The surface this antibody Fv covers on its target, a DUF6883 domain-containing protein from Chromatiaceae, takes in a helix rich in basic residues, strands with exposed hydrophobic side chains, and the neighbouring loops. Every structure and binding effect described here is predicted by computation, not measured.

Target sequence: MRLPNANRAAIRPEKITHYLLSDDHPAGRHKARFFRACGFSKAAWKQLEAALLQHAVEHPVYEEQSTPFGVSYAIDGPLPSPDGRAPSIRAIWFLESGQNAPQFVTAYPLKARRN

Starting Fv: VH: EVQLQQSGPELVQPGASVKISCKTSGYPFTELEIHWVKQSHGKSLEWIGGIITEYGIASYKQSFKDKATLTVDKSSSTAYMELNSLTSEDSAVYYCATESGDYWGQGTLVTVSA VL: DILLTQSPAILSVSPGERVSFSCRASQSVGDYLHWFQQRINGSPRLLIEYANKLKSGIPSRFSGSGSGTDFTLTINSVESEDIADYYCQQSLYWPYTFGSGTKLEIK

Predicted structure:
């Protein structure tokens, strides 16, 4: 299964600049350290935006979760990064009931898979 | 400063449910991720799960998926954890905390009496 | 899940002594290893994040070192207020996990 309406997926700019790439955010600081270590920066924040949007299009939904207000979608897959790595990440998207554009919620690293 | 205030101690019967609250202040609630941690007497800390408050999206450690339910009430800036089908193994202190571990609630003692 | 093994379970030292706490991860967590202090009847308190970064307001006698799988918390000169349990915690992979803890006792 793929993210519904993935071509309409949106990311609020502050989710990247003030959360995923911010050392000071009380809820996301560990994630921000991870993405900055991969070479993403606030100055070029659109690189992370583009990578996350492409990730949502290219990879299948791992898990979906229904809530009273909509459905969340977990998408697992490699994220090409400026440092030349492609670490595996989980990205969470939310499609609110009655809306047609999934909204970016968060992303974080996953363990590497082993045989 | 983020402050997390938890509800008081609970003494409950086996098989019952309990709902613990974690009221936040000092920071916009919808920008937080609230995590829950179990500490059994004389034991280490065990991560239960976390909730992204903006959309109420919960994630659980596998062993707690059938035990715990995390919810939020944005209007009161409060996160909740409900524990169902209680047994003596669920007797513990339960903490809420911000994801980074910078701020912790005072803990809620749950005692499941035989 | 990442297993964090702390040793020893109990440290008993005299005031003013240097003490070290060990934490070993079952696989590399990079520098995503944090140290918490928990006094009796208290909540956990973050001392050190990212292996070696001392949090604001924590006394400078506390320090941390290590990366990957082997980490150490050190108190250069133990004080009576340091009587507590000490836990390591990793935040690189879900689910987050805690070590078994080391109890510090002061003679």
């Amino acid at each position: 299964m793929r993210l519904p309406n993935a071509n309409r997926a949106a990311i609020r700019p502050e989710k990247i600049t003030h959360y995923l790439l911010s050392d000071d955010h009380p809820a996301g600081r560990h994630k921000a350290r991870f993405f900055r270590a991969c070479g993403f920066s606030k100055a070029a924040w659109k690189q992370l935006e583009a990578a996350l949007l492409q990730h949502a299009v290219e990879h299948p939904v791992y898990e979906e979760q229904s809530t009273p207000f909509g459905v969340s979608y977990a998408i697992d897959g490699p994220l090409p990064s400026p440092d030349g790595r492609a670490p595996s990440i989980r990205a969470i998207w939310f499609l609110e009931s009655g809306q047609n554009a999934p909204q970016f919620v968060t992303a974080y690293p996953l363990k590497a898979r082993r045989n | 400063e983020v402050q997390l205030q938890q509800s008081g101690p609970e003494l409950v019967q086996p098989g019952a449910s309990v709902k613990i609250s974690c009221k936040t202040s000092g920071y916009p609630f919808t920008e937080l991720e609230i995590h829950w941690v179990k500490q059994s007497h004389g034991k280490s800390l065990e991560w239960i799960g976390g909730i992204i408050t903006e959309y109420g999206i919960a994630s659980y450690k596998q062993s707690f998926k059938d035990k715990a339910t995390l919810t939020v009430d944005k209007s009161s800036s409060t996160a909740y954890m409900e524990l169902n089908s209680l047994t003596s193994e669920d007797s513990a202190v339960y903490y809420c905390a911000t994801e980074s571990g910078d701020y912790w609630g005072q803990g809620t003692l749950v005692t499941v009496s035989a | 899940d990442i297993l964090l093994t702390q040793s020893p379970a109990i440290l008993s030292v005299s005031p003013g002594e240097r003490v070290s706490f060990s934490c070993r991860a079952s696989q590399s967590v990079g520098d995503y290893l944090h140290w918490f202090q928990q006094r009796i009847n208290g909540s956990p308190r973050l001392l050190i994040e990212y292996a070696n970064k001392l949090k604001s307001g924590i006394p400078s006698r506390f320090s941390g070192s290590g990366s990957g799988t082997d980490f150490t918390l050190t108190i250069n000169s133990v004080e009576s207020e340091d009587i507590a349990d000490y836990y390591c915690q990793q935040s690189l992979y879900w689910p987050y996990t805690f070590g078994s803890g080391t109890k510090l006792e002061i003679k």

Numbering runs sequentially along each chain, not by an antibody scheme. Each variant is built on, and compared with, the best design so far, initially the starting Fv.

Heavy-chain Y55H leaves predicted affinity about the same. In CDR-H2, histidine rests against target F94 and V105 just as tyrosine does, so the smaller ring seems adequate for this hydrophobic patch. Tyrosine stays.

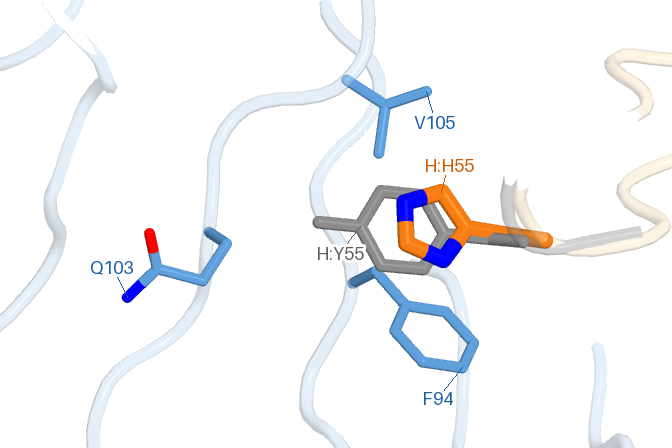
Heavy-chain Y55H beside target F94, Q103 and V105, with the old side chain gray, the new one orange and target residues blue. Here and below, any dashes link polar atoms that lie close in one sampled model; a bond that most other predictions lack is treated as absent in the text.

Heavy-chain S59I with light-chain Q27A has no clear predicted effect. Isoleucine reaches target Y108, where serine has no steady contact, while alanine, like glutamine, only grazes target K111. The added packing brings the pair no evident benefit, and neither substitution is kept.

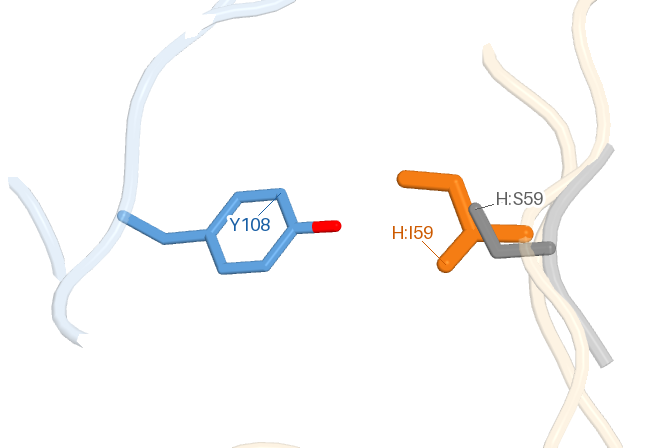
Heavy-chain S59I next to target Y108.

Heavy-chain Y55L with heavy-chain G56E is predicted to diminish binding greatly. Beforehand, tyrosine covers target F94 and V105, and glycine just brushes target Q65. The variant cannot be placed reliably, so its contacts are unknown. Losing the ring or crowding a charge into glycine's space could be responsible, and both substitutions are dropped.

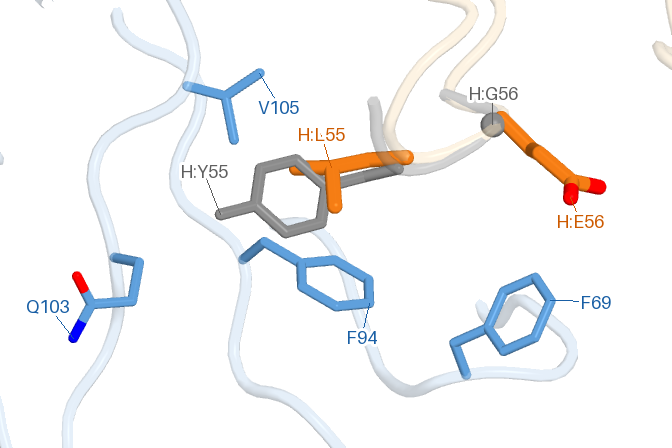
Heavy-chain Y55L and G56E with target F69, F94, Q103 and V105.

With light-chain Y93V, predicted affinity holds roughly steady. This CDR-L3 tyrosine lies against target L110 and K111, whereas valine reaches only K111. The reduced coverage appears tolerable in this background, but the starting Fv remains the best design so far.

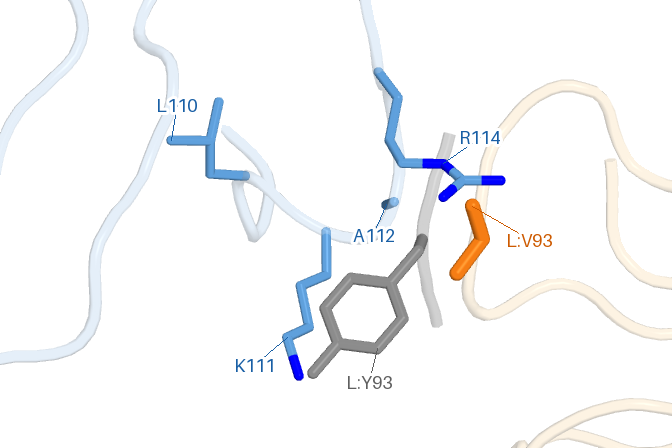
Light-chain Y93V near target L110, K111, A112 and R114.

For heavy-chain I57L with light-chain Y50R, the predicted effect is strongly negative. The isoleucine sits against target S72, F94 and V105, while the CDR-L2 tyrosine contacts target H30 and R33 and hydrogen bonds to H30 and the R29 backbone. No trustworthy bound arrangement emerges for the variant, which is discarded. Arginine may be repelled by the basic helix, or leucine's different branching may fit the strands poorly.

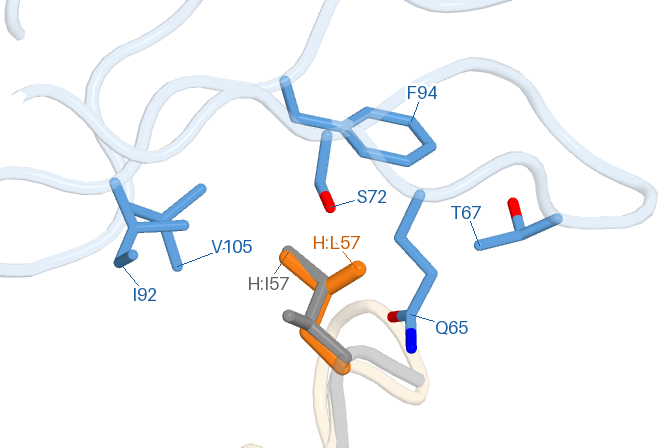
Heavy-chain I57L among target Q65, T67, S72, I92, F94 and V105.

Heavy-chain G56A with light-chain W94P is predicted to boost binding. The contacts do not explain why: alanine skims target Q65 as glycine does, and proline takes over tryptophan's contact with target Y108. Both new residues restrict backbone motion and might steady their loops, though their contributions cannot be separated. Both are carried forward.

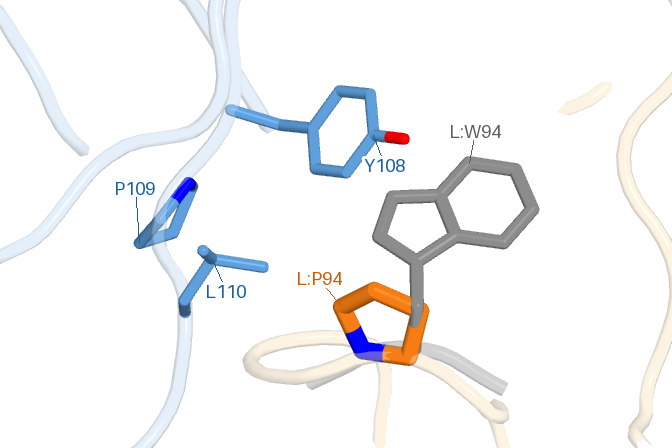
Light-chain W94P beside target Y108, P109 and L110.

With heavy-chain S100A and light-chain Q27D, predicted affinity increases. In CDR-H3, serine's hydrogen bond to the target P26 backbone gives way to alanine packing against target R29 and H30. In CDR-L1, aspartate keeps glutamine's contact with target K111 and adds salt bridges to K111 and R114. Elsewhere, heavy-chain A56 and K74 meet target F69 and the heavy-chain Y55 backbone hydrogen bonds to target T67, while heavy-chain L32 leaves target P26. Charge pairing and closer packing are both plausible causes, and both substitutions join the best design so far.

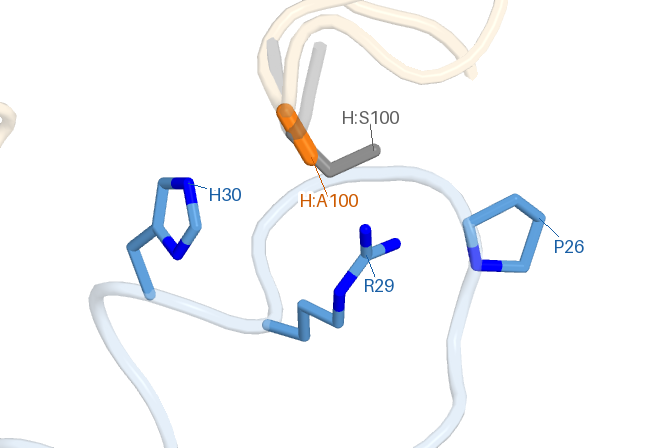
Heavy-chain S100A with target P26, R29 and H30.

Light-chain D27Q with light-chain Y93S is predicted to impair binding severely. Glutamine forfeits the salt bridges to target K111 and R114 and merely brushes A112. Serine still touches target L110 and K111 and hydrogen bonds to the K111 backbone, but lacks tyrosine's contact with P109. Losing charge pairing and coverage along the same target loop may compound the damage. Neither is kept.

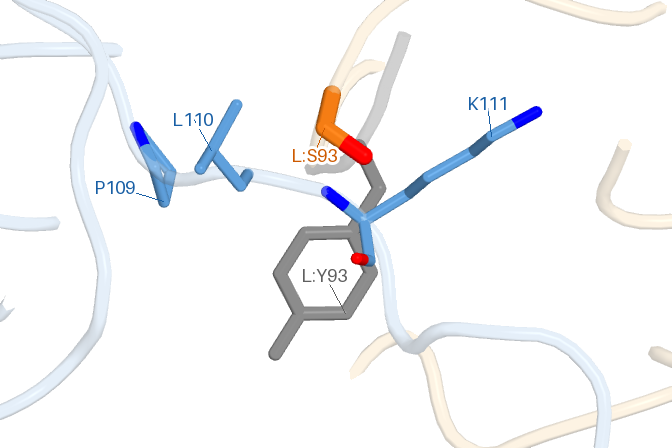
Light-chain Y93S alongside target P109, L110 and K111.

Heavy-chain E54P with light-chain S91L makes little difference to predicted binding. Proline gives up the CDR-H2 salt bridges to target R12 and K15 for a glancing touch on F69, and leucine in CDR-L3 loses serine's contact with target H30. Those interactions may be dispensable, unless a new hydrogen bond from heavy-chain E31 to target H25 compensates. The variant is set aside.

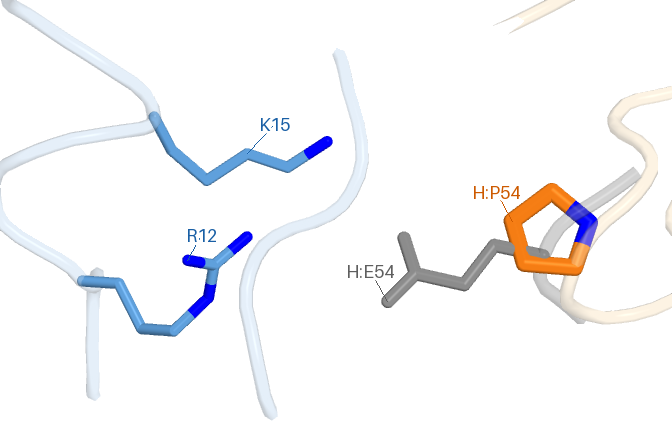
Heavy-chain E54P near target R12 and K15.

With light-chain Y93D, predicted affinity decreases. Tyrosine spans target P109, L110 and K111, but aspartate touches only K111 and forms no salt bridge with it. Heavy-chain contacts with target T67, F69 and I92 also disappear. A short, charged side chain seems a poor cover for this partly nonpolar stretch, even with a lysine nearby, so tyrosine stays.

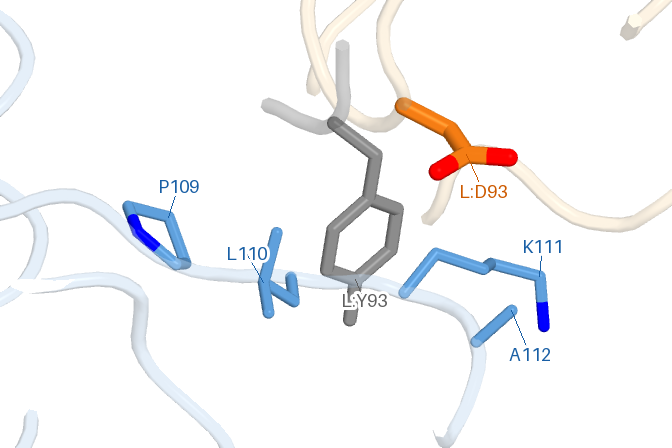
Light-chain Y93D with target P109, L110, K111 and A112.

When heavy-chain Y27W is combined with heavy-chain I52F, the modelled interface deteriorates. Tryptophan preserves the CDR-H1 contact with target P26, and phenylalanine adds target T106 to isoleucine's contact with V105. However, heavy-chain Y55 loses its backbone hydrogen bond to target T67, and heavy-chain A56 and K74 leave target F69. Extra bulk at either site may displace CDR-H2, and neither substitution is retained.

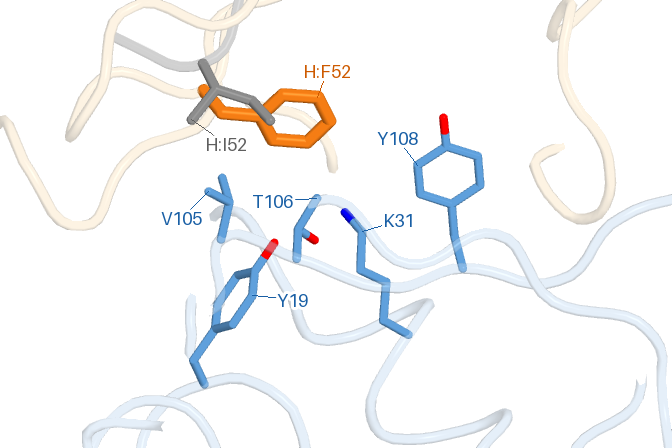
Heavy-chain I52F among target Y19, K31, V105, T106 and Y108.

Heavy-chain E54Q with light-chain Y93L has a negative predicted effect. Neutral glutamine cannot keep the salt bridges to target R12 and K15, and leucine holds target L110 and K111 but misses P109. Each position has tolerated another substitution, so the cause is uncertain, although light-chain D27 also stops packing against target K111. The best design so far is unchanged.

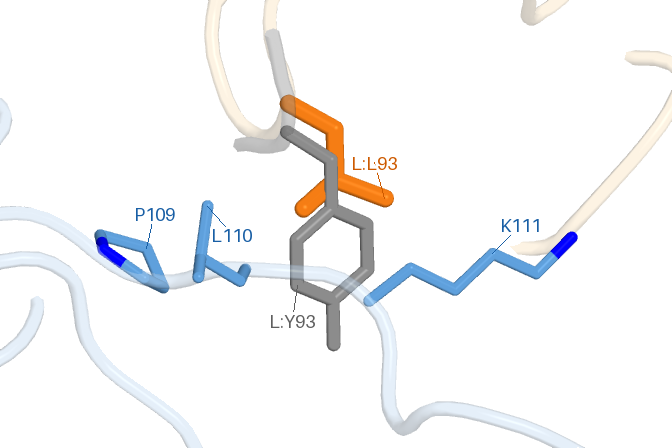
Light-chain Y93L beside target P109, L110 and K111.

Light-chain Y50N is predicted to be roughly neutral for binding. Asparagine stays against target R33 but loses tyrosine's packing and hydrogen bond with H30. Light-chain E49 and S91 gain hydrogen bonds to that histidine, which may offset the loss. Tyrosine is retained.

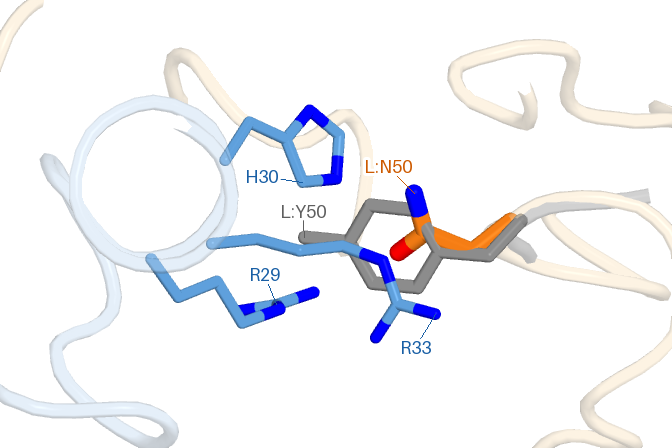
Light-chain Y50N facing target R29, H30 and R33.

Light-chain Y32L is predicted to improve binding. The CDR-L1 tyrosine leans on target R33 and F34 and hydrogen bonds to their backbone, whereas leucine nestles against H30 and R33. Light-chain E49 and S91 replace light-chain Y50 as hydrogen bond partners of target H30, and light-chain K53 no longer sits close to the like-charged target R33. The smaller nonpolar side chain may let the light chain settle more comfortably on the helix. It is carried forward.

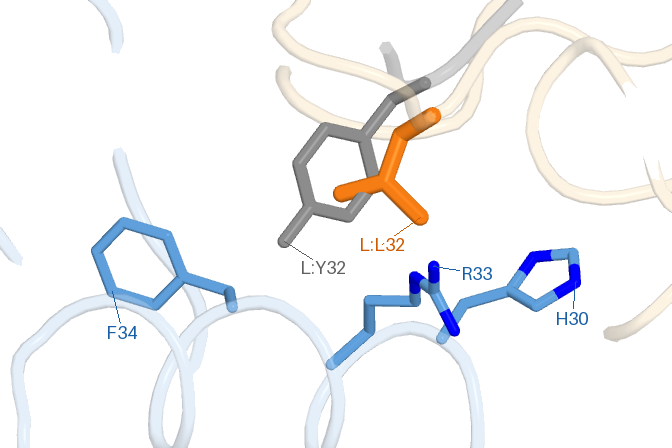
Light-chain Y32L with target H30, R33 and F34.

With light-chain P94L, predicted affinity is essentially unchanged. Leucine contacts target Y108 as proline does, and added heavy-chain contacts with target Y19, P26 and A27 bring no clear gain. Proline's rigidity therefore seems unnecessary here, although proline stays in the design.

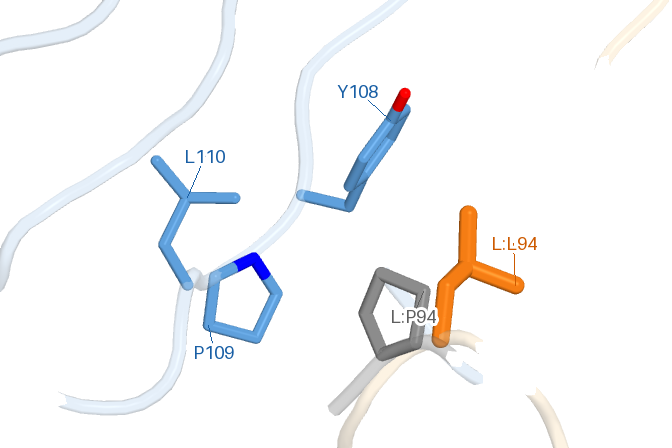
Light-chain P94L next to target Y108, P109 and L110.

Heavy-chain A58N has no appreciable predicted effect. Both residues hydrogen bond to target Q65 through their own backbone, which probably explains why this CDR-H2 side chain matters little. Alanine is kept.

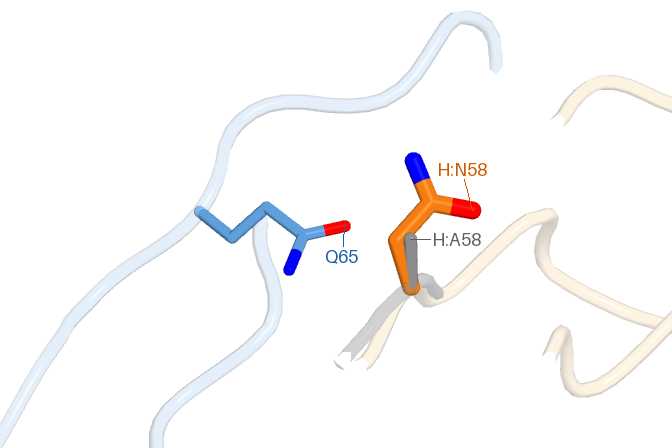
Heavy-chain A58N beside target Q65.

The best design overall carries heavy-chain G56A and S100A with light-chain Q27D, Y32L and W94P. Its predicted binding is far better than that of the starting Fv, and its interface is modelled with confidence.

Final Fv: VH: EVQLQQSGPELVQPGASVKISCKTSGYPFTELEIHWVKQSHGKSLEWIGGIITEYAIASYKQSFKDKATLTVDKSSSTAYMELNSLTSEDSAVYYCATEAGDYWGQGTLVTVSA VL: DILLTQSPAILSVSPGERVSFSCRASDSVGDLLHWFQQRINGSPRLLIEYANKLKSGIPSRFSGSGSGTDFTLTINSVESEDIADYYCQQSLYPPYTFGSGTKLEIK

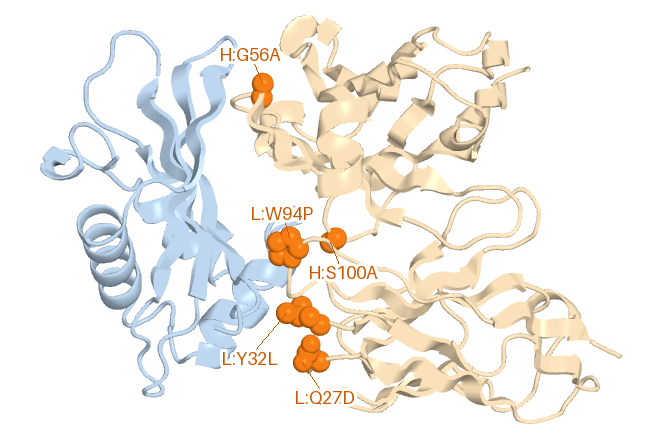
The whole final complex, with the target pale blue, the binder pale orange and side chains that differ from the start as orange spheres.

Against this target, the predictions favor acidic side chains placed where they can pair with basic ones: heavy-chain E33 and E99 with target K31, heavy-chain D102 and light-chain E49 with target R29, light-chain D31 with target R33, and light-chain D27 with target K111. Around target H30, they favor leucine at light-chain 32, with hydrogen bond partners nearby. Alanines at heavy-chain 56 and 100 suit target F69 and H30 respectively, though these, like light-chain D27, are supported only by paired substitutions.

On the strands, the favored design covers target F94 and V105 with isoleucines at heavy-chain 52 and 57 and a ring at heavy-chain 55, while proline or leucine at light-chain 94 serves for target Y108. Tyrosine at light-chain 93 gives the fullest coverage of target P109 to K111, although valine is tolerated in the starting background.

The clearest thing to avoid is aspartate at light-chain 93. With less certainty, since each comes with a second substitution, the predictions also disfavor serine or leucine there, loss of the acid at light-chain 27, arginine at light-chain 50, extra bulk at heavy-chain 27 and 52, leucine at heavy-chain 55 or 57, glutamine at heavy-chain 54 and glutamate at heavy-chain 56.